Editing an antibody Fv against an Archaeoglobaceae plasmid stabilization protein

The target is a plasmid stabilization system protein from Archaeoglobaceae, possibly a single domain: MNEVLLHKRVVKFLDKLDKRRKESILKVLKSLENFPLIRADIKKIGNRTYRMRTGDLRIIFDYIKDEDKIFVKLVDFRGKVYKKM

The starting Fv, numbered sequentially along each chain, is: VH: DVQLQESGPSLVKPSQTLSLTCSVTGDSIKNKLNSWIRKFPGNRLEYMGYVDSDDDTYYNPSLKSRISITRDTSKNQYYLDLNSVTTEDTATYYCANGNLDYWGQGTLVTVSA VL: DIVLTQSPATLSVTPGNSVSLSCRASQSVGNYFHWYQQKSHESPRLLIKYVSERNSGIPSRFSGSGSGTDFTLSINSVETEDFGMYFCQQSYSRRVTFGGGTKLEIK

All structures and binding effects here are computed predictions, not experimental findings.

The first mutant is heavy-chain D52->Y/Y58->F. D52 forms a salt bridge with target K65, while Y58 has no lasting contact. The predicted binding outlook is positive, and both edits enter the baseline. Y52 lies against target F35, P36 and Y50, and heavy-chain Y50 gains contact with target P36 and L37. Covering this nonpolar patch probably outweighs the lost K65 salt bridges, although F58, still off the target, is not tested separately.

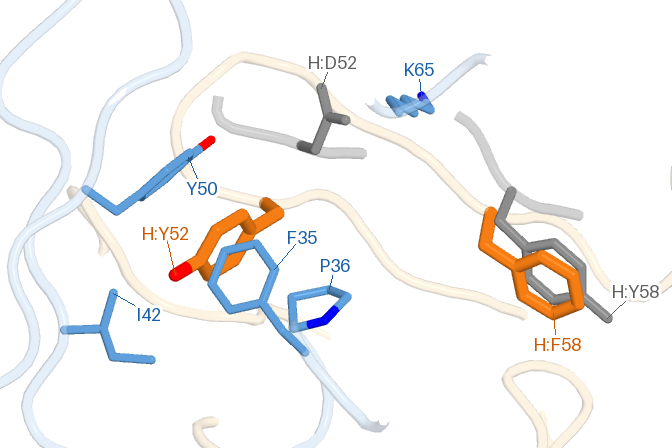
Heavy-chain D52->Y/Y58->F near target F35, P36, Y50 and K65, with old side chains gray, new ones orange and target residues blue. Dashes in these pictures mark polar contacts in a single prediction; the discussion ignores those that don't recur across predictions.

Next comes heavy-chain L33->R/light-chain Y92->N. L33 rests against target P36 and L37, and Y92 touches target M1 and hydrogen-bonds to N34 through its backbone. The pair produces much weaker predicted binding and is dropped. No reliable complex emerges, but placing a charge against the nonpolar patch is a plausible cause.

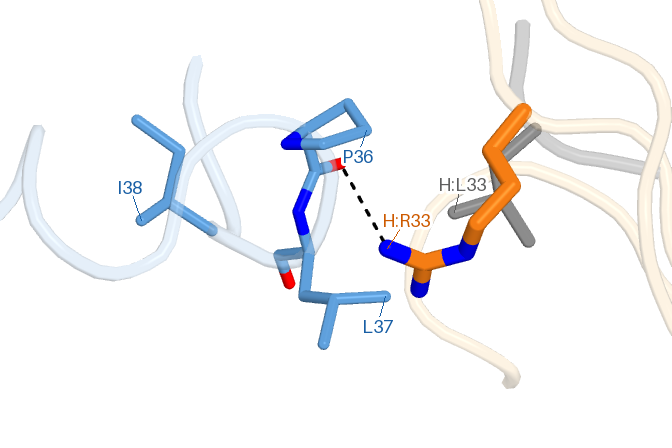
Heavy-chain L33->R beside target P36, L37 and I38.

Heavy-chain S53->D changes a CDR-H2 serine that only grazes target K44. Relative to the baseline, it strengthens the modelled association and is kept. D53 sits against K44, and light-chain H34 gains a hydrogen bond to target R39. An acid near a lysine probably helps in this background, even without a salt bridge.

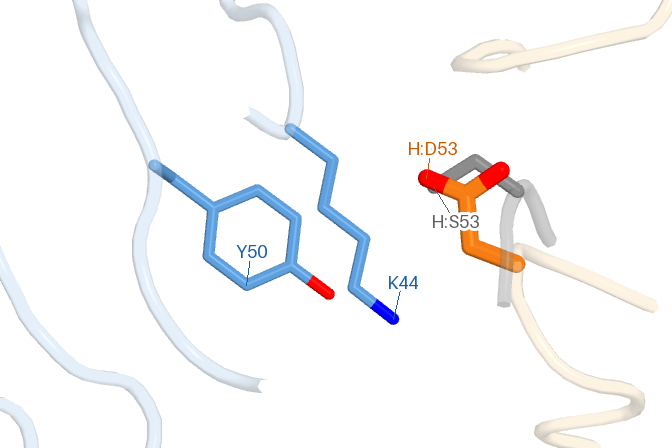
Heavy-chain S53->D beside target K44 and Y50.

In heavy-chain Y50->F/light-chain Y32->T, the first tyrosine covers target P36 and L37, while the second spans target M1, E33 and N34 and hydrogen-bonds to E33. The computed verdict is unfavorable, so the baseline stands. F50 keeps its contacts, but T32 merely brushes N34, which points to the missing light-chain ring as the likelier cost.

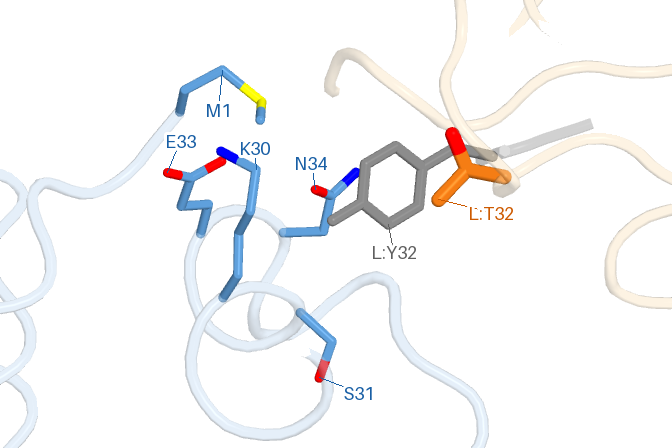
Light-chain Y32->T beside target M1, E33 and N34.

Heavy-chain D53->F/light-chain S93->F replaces the aspartate against target K44 and a serine skimming target L37. Predicted binding is far lower, and neither edit stays. F53 reaches target K43, K44 and Y50, and F93 reaches target M1, N34 and D68. However, heavy-chain N31 and N99 lose hydrogen bonds to the target backbone, so the added bulk may unseat neighboring loops.

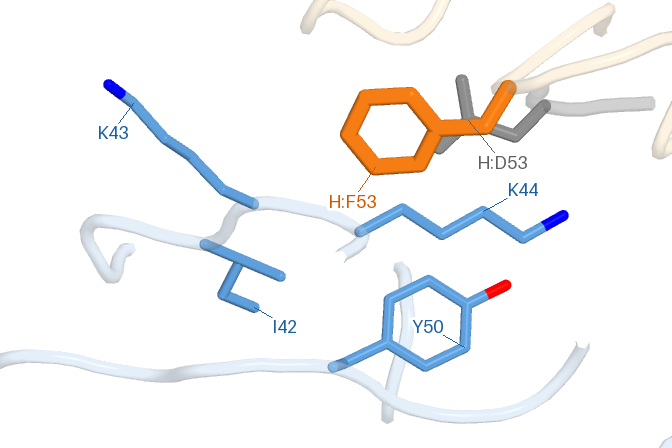
Heavy-chain D53->F beside target K43, K44 and Y50.

Heavy-chain Y52->L/light-chain Y92->W alters the ring over target F35, P36 and Y50, along with the ring by target M1 and N34. This mutant is expected to associate less readily than the baseline and is set aside. L52 retains only P36, and W92 only M1. Leucine seems too small to span the patch, though the lost N34 hydrogen bond could also matter.

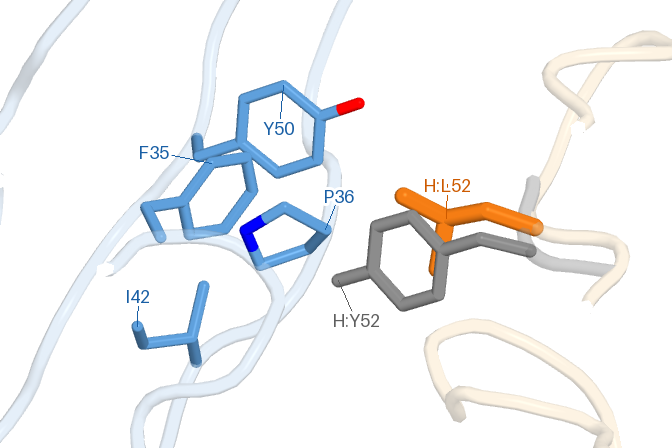
Heavy-chain Y52->L beside target F35, P36 and Y50.

Heavy-chain Y52->I/light-chain S91->N changes the same heavy-chain ring and a serine whose backbone bonds to target N34. The predicted outlook is strongly negative, leaving the baseline in place. N91 keeps that bond and adds contact with target L37, but I52 touches only target P36, and heavy-chain N31 and D54 lose their bonds to target K44. Reduced coverage of the patch is again a suspect.

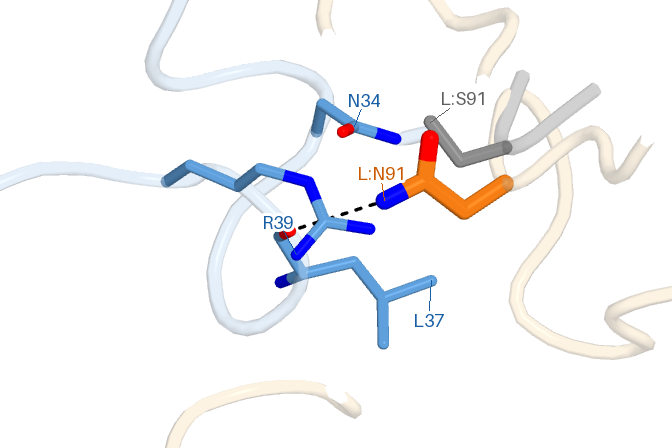
Light-chain S91->N beside target N34, L37 and R39.

Light-chain Y32->L/S91->I replaces the ring across target M1, E33 and N34 and the serine bonded to N34. The result is much weaker computed binding, and the pair is discarded. With no dependable pose, the cause is uncertain. Leucine cannot supply tyrosine's hydrogen bond, and a branched isoleucine may crowd its surroundings.

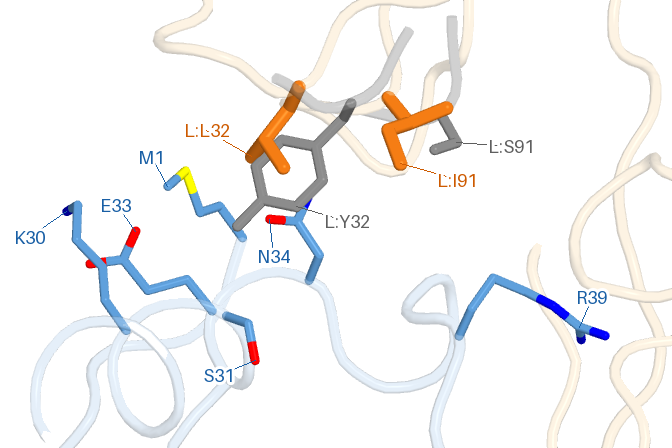
Light-chain Y32->L/S91->I near target M1, E33, N34 and R39.

In heavy-chain D56->E/light-chain R94->Y, the aspartate lies against target K65 and the arginine hydrogen-bonds to target Y63. The edits greatly weaken the predicted association and are not kept. The mutant cannot be placed with confidence, so contacts cannot tell us whether the longer acid or the arginine replacement is responsible.

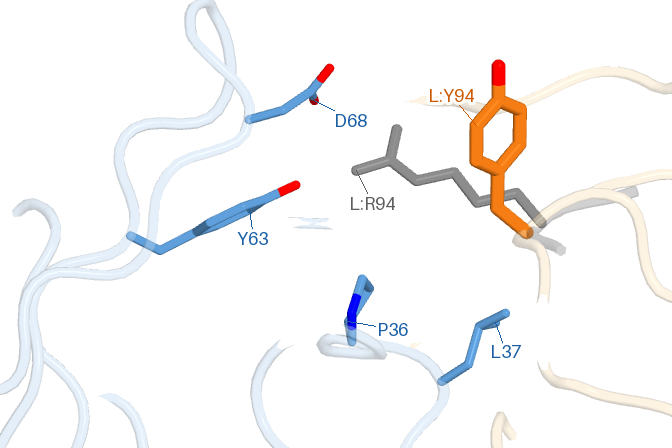
Light-chain R94->Y, overlaid on the baseline pose, near target L37, Y63 and D68.

Heavy-chain D53->G/light-chain S93->G removes side chains that respectively meet target K44 and graze target L37. The modelled verdict is very unfavorable, and the baseline holds. G53 loses steady contact, while the G93 backbone bonds to target N34. Heavy-chain D55 takes over the K44 salt bridge from D54, and heavy-chain N31 and N99 lose bonds to the target backbone. Glycine may leave the loops too flexible.

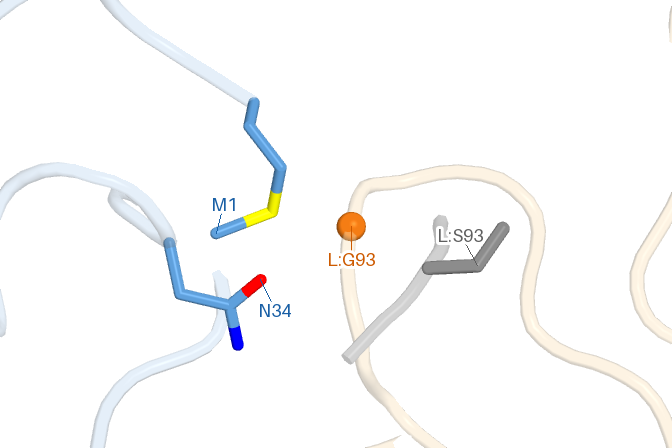
Light-chain S93->G beside target M1 and N34.

The next mutant is heavy-chain N31->T/Y50->W. N31 touches target K43 and bonds to the K44 backbone, while Y50 covers target P36 and L37. Expected binding is lower, so both edits are dropped. T31 has no stable contact, and W50 keeps only P36. Threonine may lack the reach, and the larger ring may fit less well.

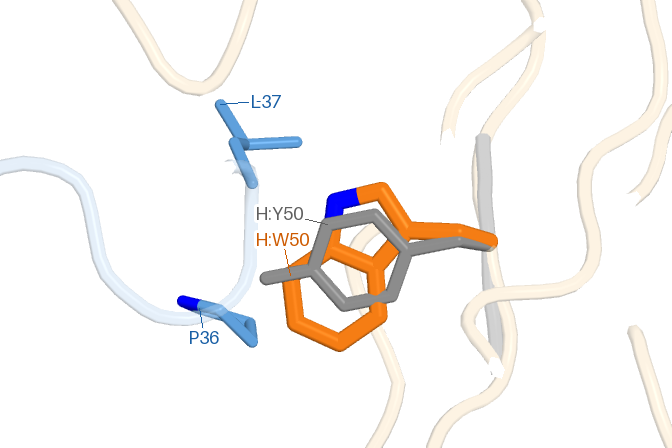
Heavy-chain Y50->W beside target P36 and L37.

Heavy-chain N31->D/N99->P revisits the asparagine at target K43 and K44 and changes a CDR-H3 asparagine that contacts and hydrogen-bonds to target L37 and R39. The mutant is predicted to associate more readily and becomes the baseline. P99 loses the bond to L37 but stays against both residues and keeps its backbone bond to R39. D31 only skims target I42, K43 and K44, while heavy-chain D53 gains a K44 salt bridge. A stiffer loop, more negative charge near the lysines, or both could explain the gain.

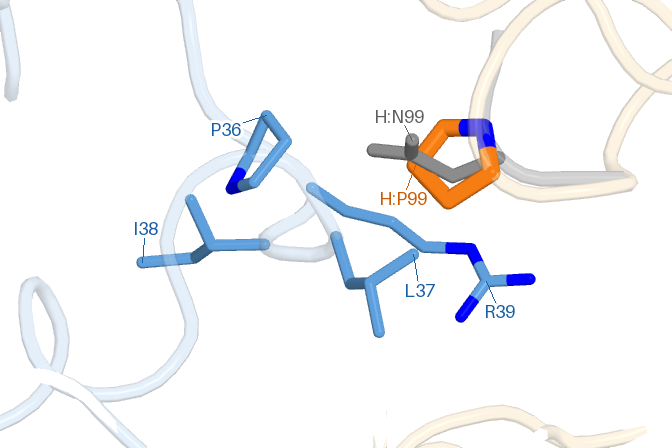
Heavy-chain N99->P beside target L37, I38 and R39.

In heavy-chain L100->P/light-chain R94->P, the leucine just brushes target R39, whereas the arginine bonds to target Y63 and pairs with D68. The computed outlook is strongly negative, and neither proline is retained. No trustworthy pose results. Proline restricts the backbone, so it may distort these loops as well as removing the arginine's interactions.

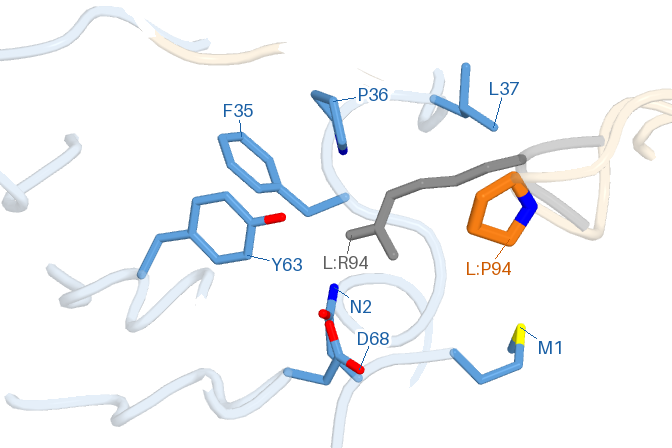
Light-chain R94->P near target L37, Y63 and D68.

Heavy-chain D53->S/light-chain Y92->K replaces an aspartate now bonded to target K44 and Y50 and a tyrosine resting on target M1. Together they produce tighter predicted binding and are carried forward. S53 still touches K44, heavy-chain D54 gains close contact with it, and K92 only grazes target M1 and N34. These contacts do not readily explain the gain, though heavy-chain D31 may have made the acid at 53 dispensable.

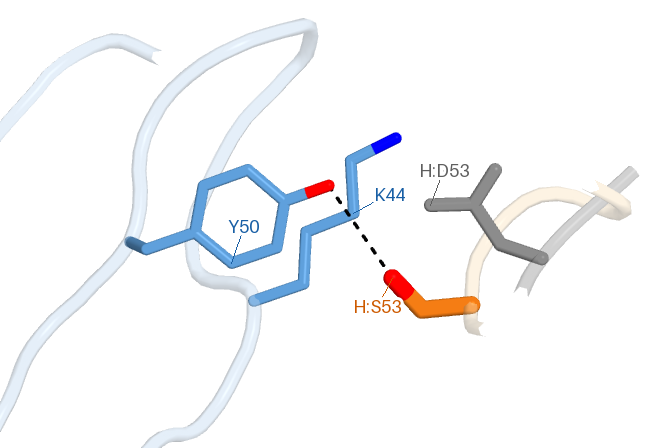
Heavy-chain D53->S beside target K44 and Y50.

In heavy-chain D31->N/P99->L, the aspartate now touches target K43 and bonds to the K44 backbone, and the proline sits against target L37 and R39. The pair weakens the modelled association, so the baseline is unchanged. Both replacements preserve those contacts, although light-chain Y32 loses its bond to target E33. The cost may lie in lost charge or rigidity, which contacts alone would not reveal.

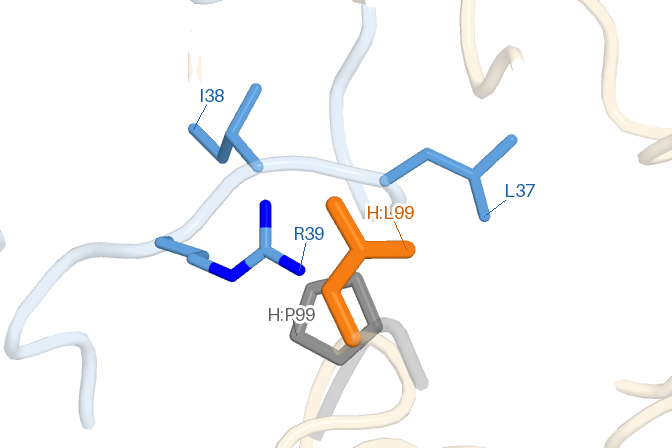
Heavy-chain P99->L beside target L37, I38 and R39.

Heavy-chain D54->Q/light-chain R94->G changes a salt-bridge partner of target K44 and an arginine now only lightly touching target L37, Y63 and D68. The predicted verdict is very unfavorable, and both are discarded. Q54 makes no lasting contact, G94 just grazes L37, and heavy-chain D31 loses its bond to K44. The missing acid is a likely cause, but glycine could also loosen CDR-L3.

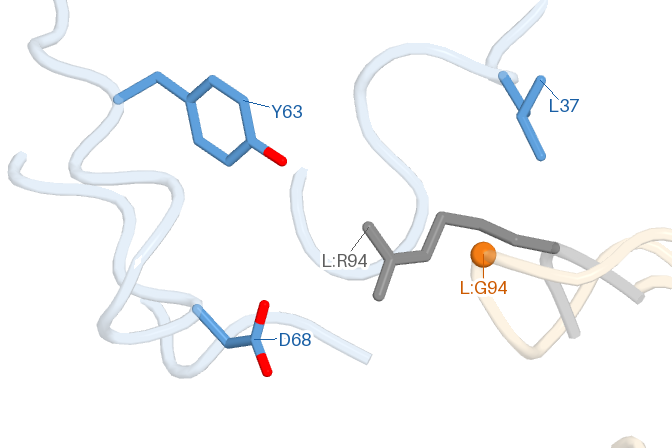
Light-chain R94->G near target L37, Y63 and D68.

Heavy-chain Y50->E/D101->G replaces the ring over target P36 and L37 and the aspartate paired with target R39. Computed binding is far lower, and the baseline stays. E50 scarcely reaches L37, G101 scarcely reaches R39, and heavy-chain P99 loses its hold on R39. Both edits plausibly hurt, one by putting charge on a nonpolar surface and the other by removing a salt bridge.

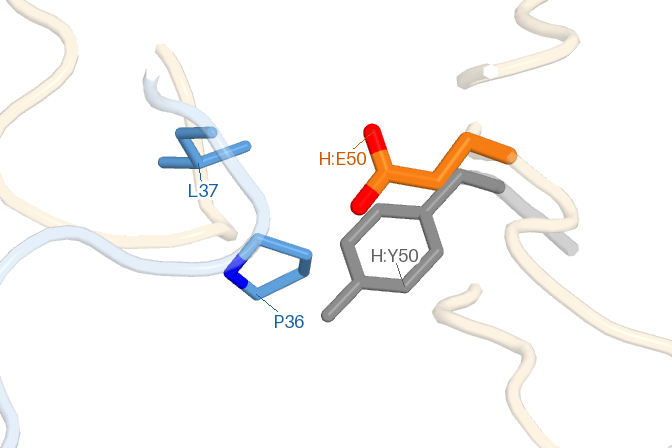
Heavy-chain Y50->E beside target P36 and L37.

The best design carries heavy-chain N31->D/D52->Y/Y58->F/N99->P and light-chain Y92->K. Its interface is confidently modelled, and it is predicted to bind far better than the start: VH: DVQLQESGPSLVKPSQTLSLTCSVTGDSIKDKLNSWIRKFPGNRLEYMGYVYSDDDTFYNPSLKSRISITRDTSKNQYYLDLNSVTTEDTATYYCANGPLDYWGQGTLVTVSA VL: DIVLTQSPATLSVTPGNSVSLSCRASQSVGNYFHWYQQKSHESPRLLIKYVSERNSGIPSRFSGSGSGTDFTLSINSVETEDFGMYFCQQSKSRRVTFGGGTKLEIK

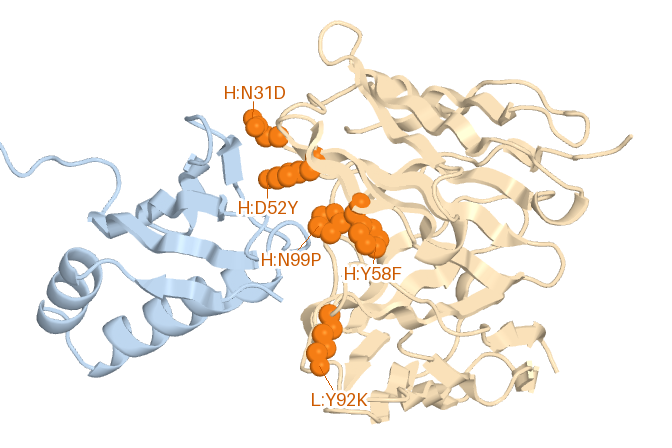
The final complex, with the target pale blue, the binder pale orange and side chains that differ from the start as orange spheres.

For this target, the predictions favor tyrosines at heavy-chain 50 and 52 and leucine at heavy-chain 33, covering target F35, P36, L37 and Y50. They favor acids at heavy-chain 31, 54 and 56, facing target K43, K44 and K65. Target R39 is held by heavy-chain P99 and D101 with light-chain H34, Y36, K49 and Y50. Around target E33 and N34, the preference is for a hydrogen-bonding ring at light-chain 32 and a small serine at light-chain 91.

The predictions disfavor charges against the nonpolar patch, smaller replacements for the contacting tyrosines, and loss of the acids at heavy-chain 54 and 101. They also disfavor phenylalanine or glycine at heavy-chain 53 and light-chain 93, and replacing light-chain R94. Nearly all edits come in pairs, so these preferences for individual positions remain inferences.